User: A methionine lies among the strands and loops of a site on adenylate cyclase CyaB from Aeromonas hydrophila. What does this surface want from a minibinder?

The target sequence is SSQHFQGRFEVEFKYRLSDVDAFTCALAALNPEVMLEDNQEQDSYFDTPEHSLAAEGKSLVIRTMQPSGIQLWIVKGPEADRCEAVNITDADKAASMLRTLGYRQVLAISKRRSIYFVGPFHVTRDHLEGIGDFAELAIMTDDEALLPDYRQQLQDLATRLGLSSAQLETRSYRTLCEQSLTLNSEKVPS

The starting binder is MIDTRGKELIAEVELGGRRVRFYARKEGDEVVVAESRDPDDPVTITRANMESAMEAVMIMVQRNNPAAGEFELLFAHAKVRAAVEELLR

Modelled complex:
């Protein structure tokens, strides 16, 4: 059953990993089910020249994956936990259509992702090129009333994995990558 | 049409609200995989072509199941790949 992926609502916490091996050992001790290992993901973010999607708290993303070949059109926001995706079969054509409509690519993110299940929870280990390593702990549900309890359970799981609140990362990968580009641009000698 | 003679059910998943089944049979150094909705167009998988063959499986799955979500597709990929790797062992 794919019950792990059913639900309109998601609770998620992200942590920066300074010791990936320690995290991996702690996770292994929980006897996780392996869903996916080393999925390569390329995210292309699109927006108008006026940045109107970002101004509304939205993201429009075309994601391609290797080795699966899965391609997705993803819209995030405006609510912080809202994410809708639909599969597509020609990401290059989709990007071309967006450019015709006046959108432009504003960011590209490359990451390697592994996903595990610990009971009903998703445990994701990510490596972002040029940025670093992260863990995401998440659960999905159709029952909004369960979100507060799930938040507590995810925090308890984080403790079992050796993750502390000091490692909590509240910035999206988009924000982290945008900030990294700005810092690298400012460091280039004139 | 997939023929279940000598083929086994290797995965049953939900994709876009529909139950989808995958069947496979080992034929020498090859594994032949078919999806229940496209039984006459199986994909042949070997150790040498694993990545490109699995990509072909997922293109077929996406085409046949346009309402499938991201994690449903990833889960289907993981289940089928794991079963194929076991059959090739």

Model: Each mutant is compared with the incumbent, the best design so far. Every structure and outcome here is a computed view of the interface, with no laboratory measurement behind it.

User: The starting binder has no reliable pose, so its contacts are unknown. If it carried E14K in strand 1 and L74W in helix 2, would binding get stronger?

Model: No, it is predicted to weaken instead. This mutant cannot be placed confidently either, so contacts offer no explanation. The starting design remains the incumbent.

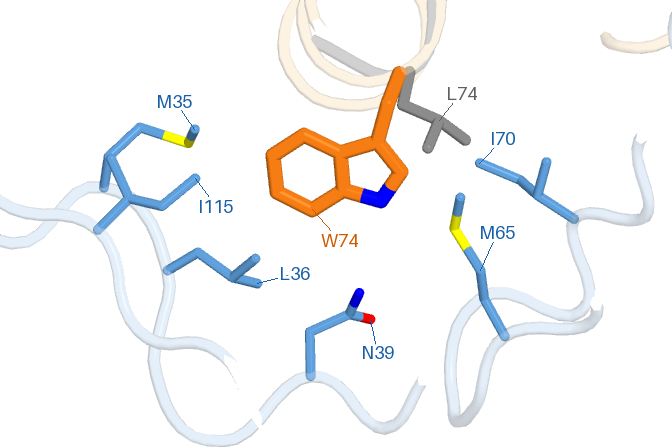
L74W, with the old binder overlaid on the new pose, shows the old side chain in gray, the new in orange, and target M35, L36, M65 and I70 in blue. Throughout, dashed lines are the polar contacts of just the one model drawn; a bond that most other predictions lack is treated as absent in the text.

User: Binder H77, in helix 2, also has no known partners. True or false: H77Y would cost some binding.

Model: False; predicted binding improves greatly. The binder now takes a defined pose, with Y77 against target L36, P67 and S68. The larger ring probably covers the leucine and proline better than a more polar histidine can. H77Y is carried forward.

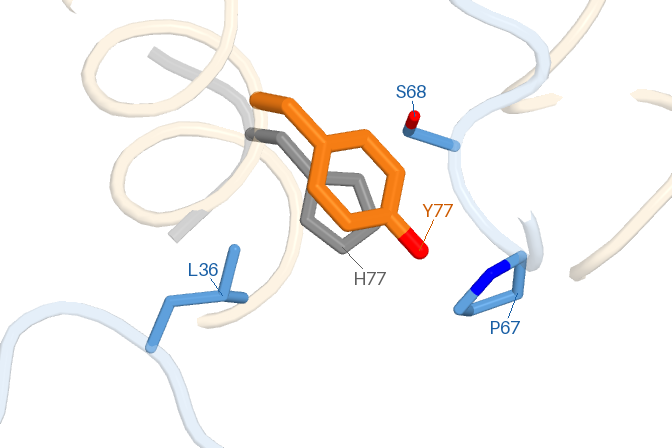
H77Y is shown with target L36, P67 and S68.

User: Binder I59 in helix 1 grazes target T89, while F75 in helix 2 rests on target S2, F5 and M35. After I59K and F75Y, does binding go down?

Model: No, it is predicted to go up, and both replacements stay. K59 still only grazes target T89. Y75 keeps the old partners, adds target S1 and F117, and hydrogen-bonds to the S1 backbone. Keeping the ring while adding a hydroxyl may help, though neither replacement is tested alone.

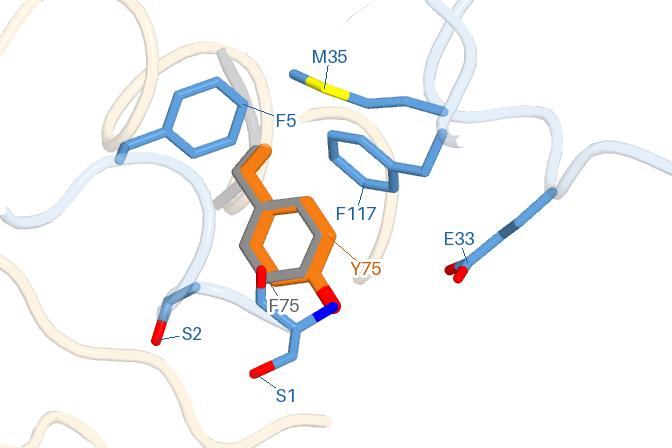
F75Y is shown with target S1, S2, F5, M35 and F117.

User: Binder E14 hydrogen-bonds to target S2 and Q6, and E55 in helix 1 lies against target G69. With E14P and E55A, would binding get stronger?

Model: Yes, modelled binding strengthens, and both are kept. P14 rests on target F5, while A55 skims the target's P67 to G69 loop. Elsewhere, binder Q62 gains a hydrogen bond to target N87 as P66 loses one, F71 reaches target M35 and H122, and Y75 leaves target S1 and S2. Uncharged side chains may suit these loops better, but the credit cannot be divided.

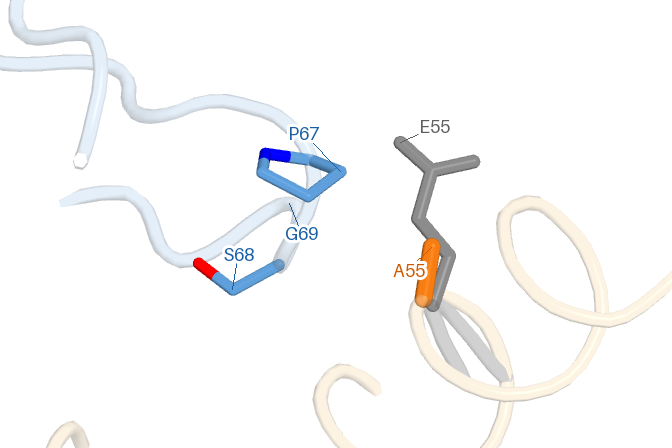
E55A is shown with target P67, S68 and G69.

User: Binder E51 in helix 1 touches target P67, and A82 in helix 2 has no steady partner. True or false: E51D with A82R would cost binding.

Model: False; there is a slight predicted gain, making this the incumbent. D51 stays on target P67, and R82 hydrogen-bonds to the backbone of target V34 and M35. Arginine's long reach may contribute, although the shorter acid could matter too.

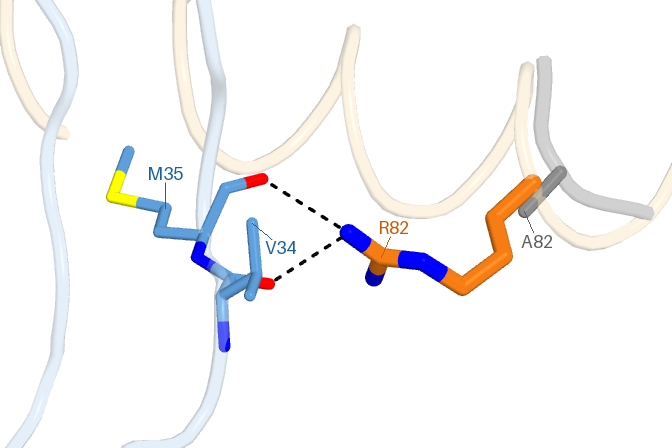
A82R is shown with target V34 and M35.

User: The binder's own G69 sits in a loop, without lasting target contact. Does binding drop after G69S?

Model: No, it is expected to stay level. Serine finds no steady partner either, which may explain why, and nearby contacts merely reshuffle. The incumbent stands.

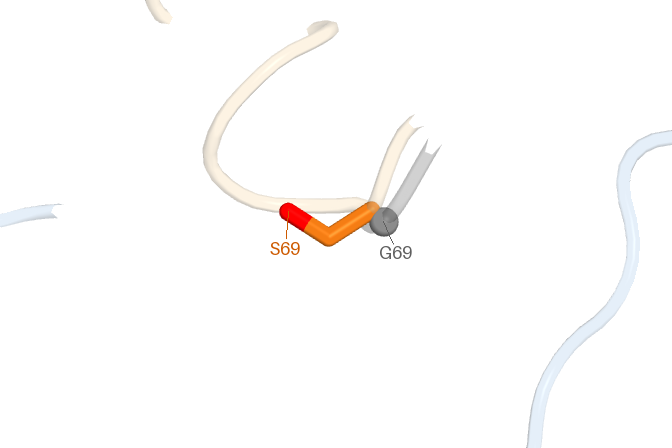
G69S is shown with no target residue close enough to draw.

User: Binder D51 touches target P67, and Y75 covers target F5 and M35. Would D51K and Y75A strengthen binding?

Model: No, predicted binding weakens, so both are dropped. K51 still touches target P67, but A75 scarcely reaches target M35. Binder P14 also loses target F5, and F71 loses target M35. Removing the ring probably leaves this hydrophobic patch poorly covered, though the charge reversal may share the blame.

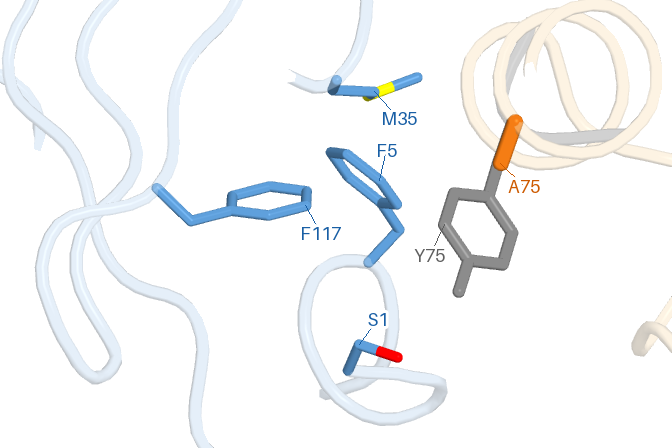
Y75A is shown with target F5, M35 and F117.

User: Binder loop residue N65 hydrogen-bonds through its backbone to target N87, and L74 nestles among target L36, M65 and I70. True or false: N65Y with L74H would cost binding.

Model: False; computed binding is retained, and the incumbent stays. Y65 keeps the backbone bond, which needs no particular side chain. H74 meets target M35, L36 and M65, suggesting that a moderately sized ring can stand in for leucine.

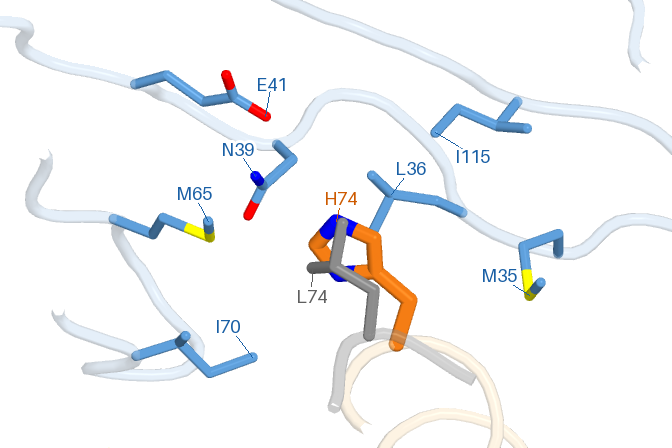
L74H is shown with target M35, L36, M65 and I70.

User: Binder Y77 lies against target L36 and S68, and R81, a helical turn along, brushes target P67. After Y77R and R81N, does binding go down?

Model: Yes, it falls sharply in the prediction, and neither is kept. R77 holds target S68 but loses L36, and N81 has no steady contact. A new salt bridge from binder K79 to target E33 does not compensate. Given the earlier effect of H77Y alone, losing the tyrosine is the likeliest cause, though R81N may contribute.

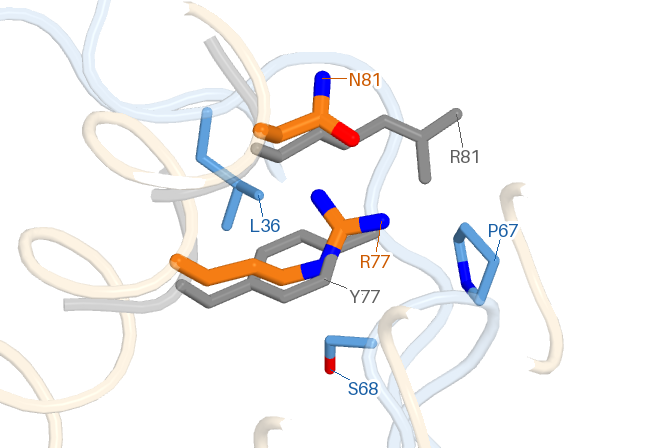
Y77R and R81N are shown with target L36, P67 and S68.

User: Binder loop residue P66 grazes target N87, while F71 in helix 2 spans target H4, F5, M35, I115, F117 and H122. Would binding get stronger with P66H and F71V?

Model: No, it is predicted to stay about the same, leaving the incumbent in place. H66 still grazes target N87, and V71 retains only target F5 and H122. Binder L74 picks up target M35 and Y75 picks up target F117, so neighbors may cover for the missing ring.

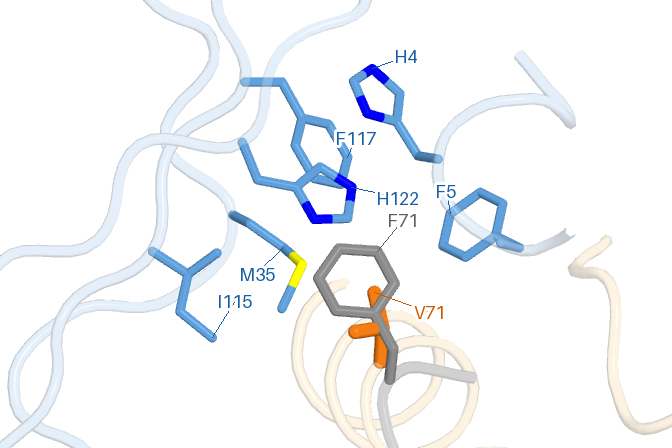
F71V is shown with target H4, F5, M35, I115, F117 and H122.

User: Binder Q62 in helix 1 touches target I70 and hydrogen-bonds to target N87 and the Q71 backbone. L74 sits on target L36, M65 and I70. True or false: Q62T with L74F would cost binding.

Model: True, the predicted loss is large, and the mutant is discarded. T62 touches target N87 and T89 without either hydrogen bond, and binder N65 loses its bond to target N87. F74 keeps leucine's partners and adds target I115. Threonine is probably too short to replace glutamine, although the bulkier phenylalanine could also disturb the fit.

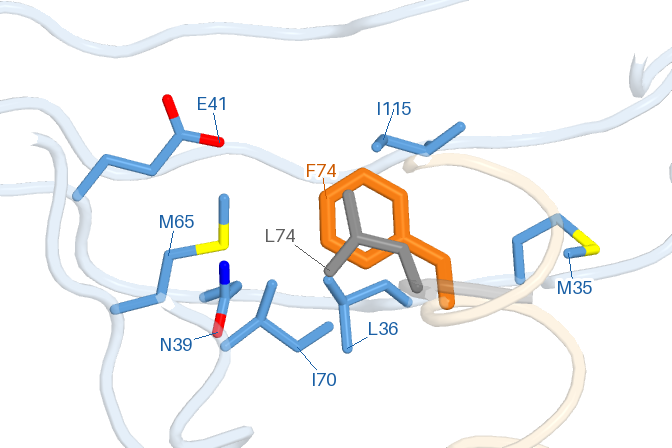
L74F is shown with target L36, M65, I70 and I115.

User: Binder R5, in a loop, has no stable partner, while R82 bonds to the backbone of target V34 and M35. Does binding fall after R5Y and R82K?

Model: No, modelled binding stays level. Neither new residue holds a target contact, so the arginine's hydrogen bonds appear to be worth little. The incumbent is unchanged.

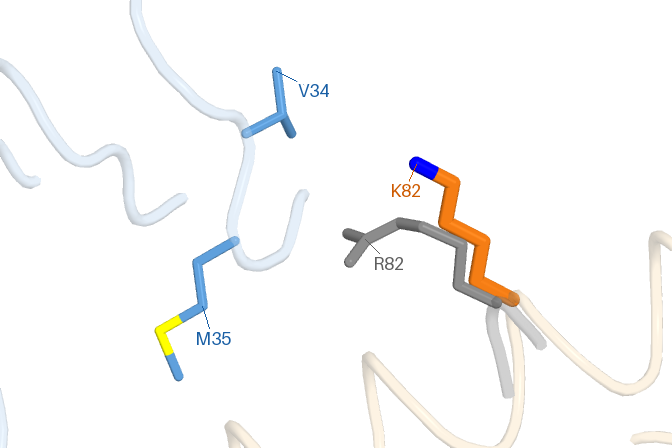
R82K is shown with target V34 and M35.

User: Binder N65 has its backbone bond to target N87, and L74 its contacts with target L36, M65 and I70. If the binder carried N65L and L74S, would it bind more strongly?

Model: No, it is expected to bind more weakly, so neither stays. L65 preserves the backbone bond. S74 touches target M35 and L36 but not M65 or I70, while binder Y77 loses target L36 and R82 loses its hydrogen bonds. Serine may be too small and polar for this patch, though its effect is not isolated.

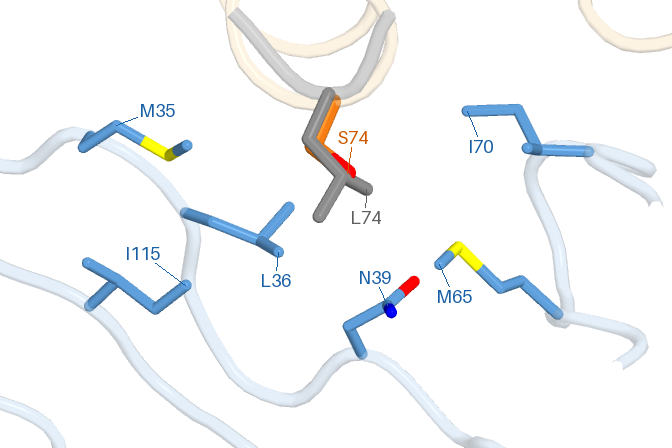
L74S is shown with target M35, L36, M65 and I70.

User: Binder N65 bonds to target N87, binder G69 has no steady contact, and F71 covers the patch around target F5 and F117. True or false: N65H, G69S and F71M together would cost binding.

Model: False; predicted binding rises slightly, and all three enter the incumbent. H65 keeps the backbone bond, S69 brushes target F5, and M71 fits against target F5, I115, F117 and H122. Binder P66, L74 and Y75 gain contacts with target N87, M35 and F117, respectively. Flexible methionine may let its neighbors settle, but the cause is uncertain, and G69S alone makes little difference.

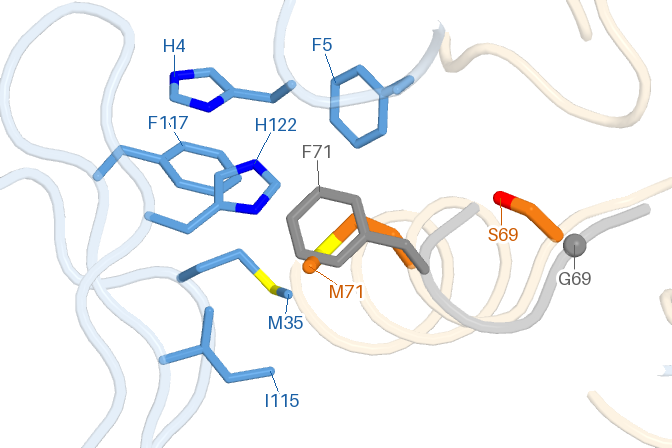
F71M and G69S are shown with target F5, I115, F117 and H122.

User: Binder loop residue A68 skims target N87, and L74 now meets target M35, L36, M65 and I70. After A68Q and L74V, does binding go down?

Model: No, it holds level in the prediction, and the incumbent remains. Q68 lightly touches target F5 and Q6, while V74 meets target M35, L36 and I115. Valine seemingly supplies enough hydrophobic surface, and polar contacts elsewhere are both gained and lost.

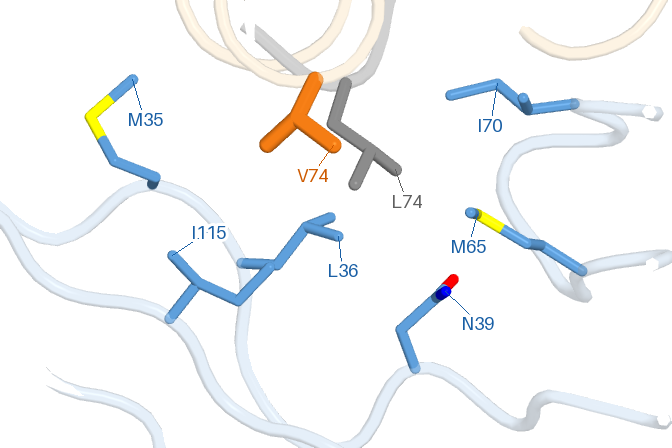
L74V is shown with target M35, L36, M65, I70 and I115.

User: Binder I2 and P42 in loops, and E8 in strand 1, make no lasting target contact. Would I2V, E8P and P42A strengthen binding?

Model: No, computed binding is about the same, presumably because the new residues also stay off the interface. None is carried forward.

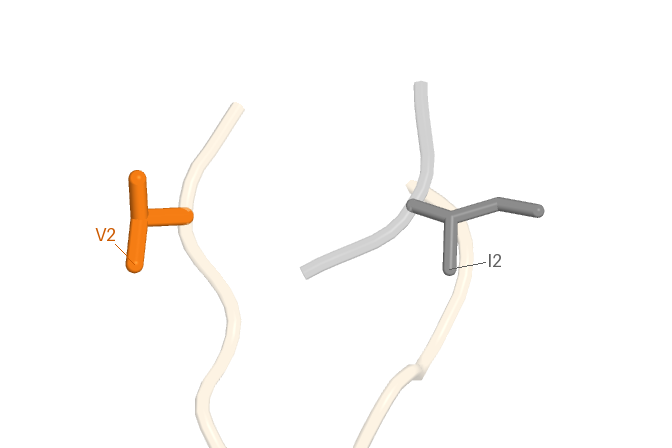
I2V is shown with the old binder overlaid on the new pose and no target residue near enough to draw.

User: Binder M71 touches target F5, I115, F117 and H122, and its helix neighbor E72 touches target F5. True or false: M71N with E72L would cost binding.

Model: False; predicted binding is retained, and the incumbent holds. Both new residues touch only target F5, which binder P14 leaves. Binder E70 gains packing against target R63, and L74 against target N39. The contacts do not clearly explain why losing methionine's packing costs so little.

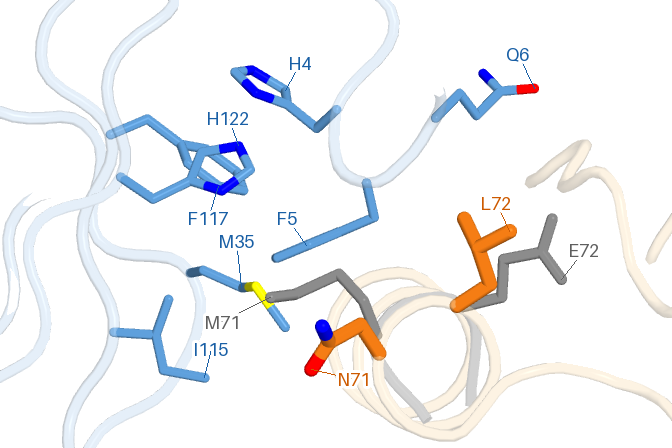
M71N and E72L are shown with target F5, I115, F117 and H122.

User: Which design is best overall?

Model: The incumbent, carrying E14P, E51D, E55A, I59K, N65H, G69S, F71M, F75Y, H77Y and A82R. Its interface is confidently modelled, and its predicted binding is far better than the starting design's.

Its sequence is MIDTRGKELIAEVPLGGRRVRFYARKEGDEVVVAESRDPDDPVTITRANMDSAMAAVMKMVQRNHPAASEMELLYAYAKVRRAVEELLR

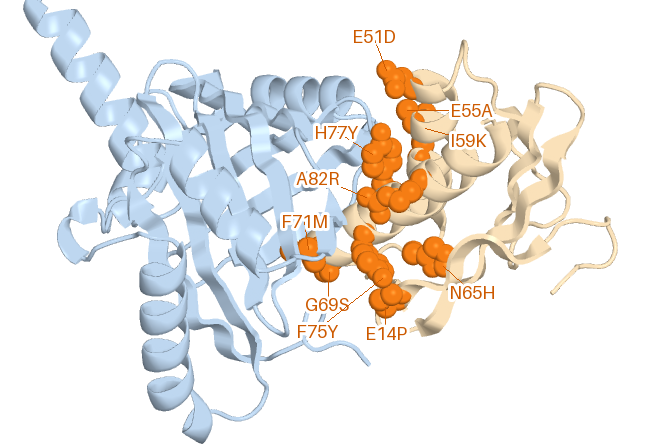
The final complex shows the target in pale blue and the binder in pale orange, with side chains that differ from the start as orange spheres.

User: So what does this target want from a binder?

Model: The predictions favor a helix that lays aromatic and nonpolar side chains across target F5, M35, L36, M65 and I70. Tyrosine at binder position 77, against target L36 and S68, has the clearest support, followed by a ring at 75 over target F5 and M35. Binder position 74 suits a medium-sized residue such as leucine, with valine and histidine tolerated. Position 71 is forgiving despite its broad contacts.

Beside that patch, the favored designs keep binder Q62 hydrogen-bonded to target Q71 and N87, while position 65 bonds to target N87 through its backbone with varied side chains. The best design also pairs binder E70 with target R63 in a salt bridge, whose value is untested, and the bonds from binder R82 appear optional.

The predictions argue against arginine at binder position 77, alanine at 75, threonine at 62, and serine or a large aromatic at 74, although each of those warnings comes from a mutant that carries a second replacement.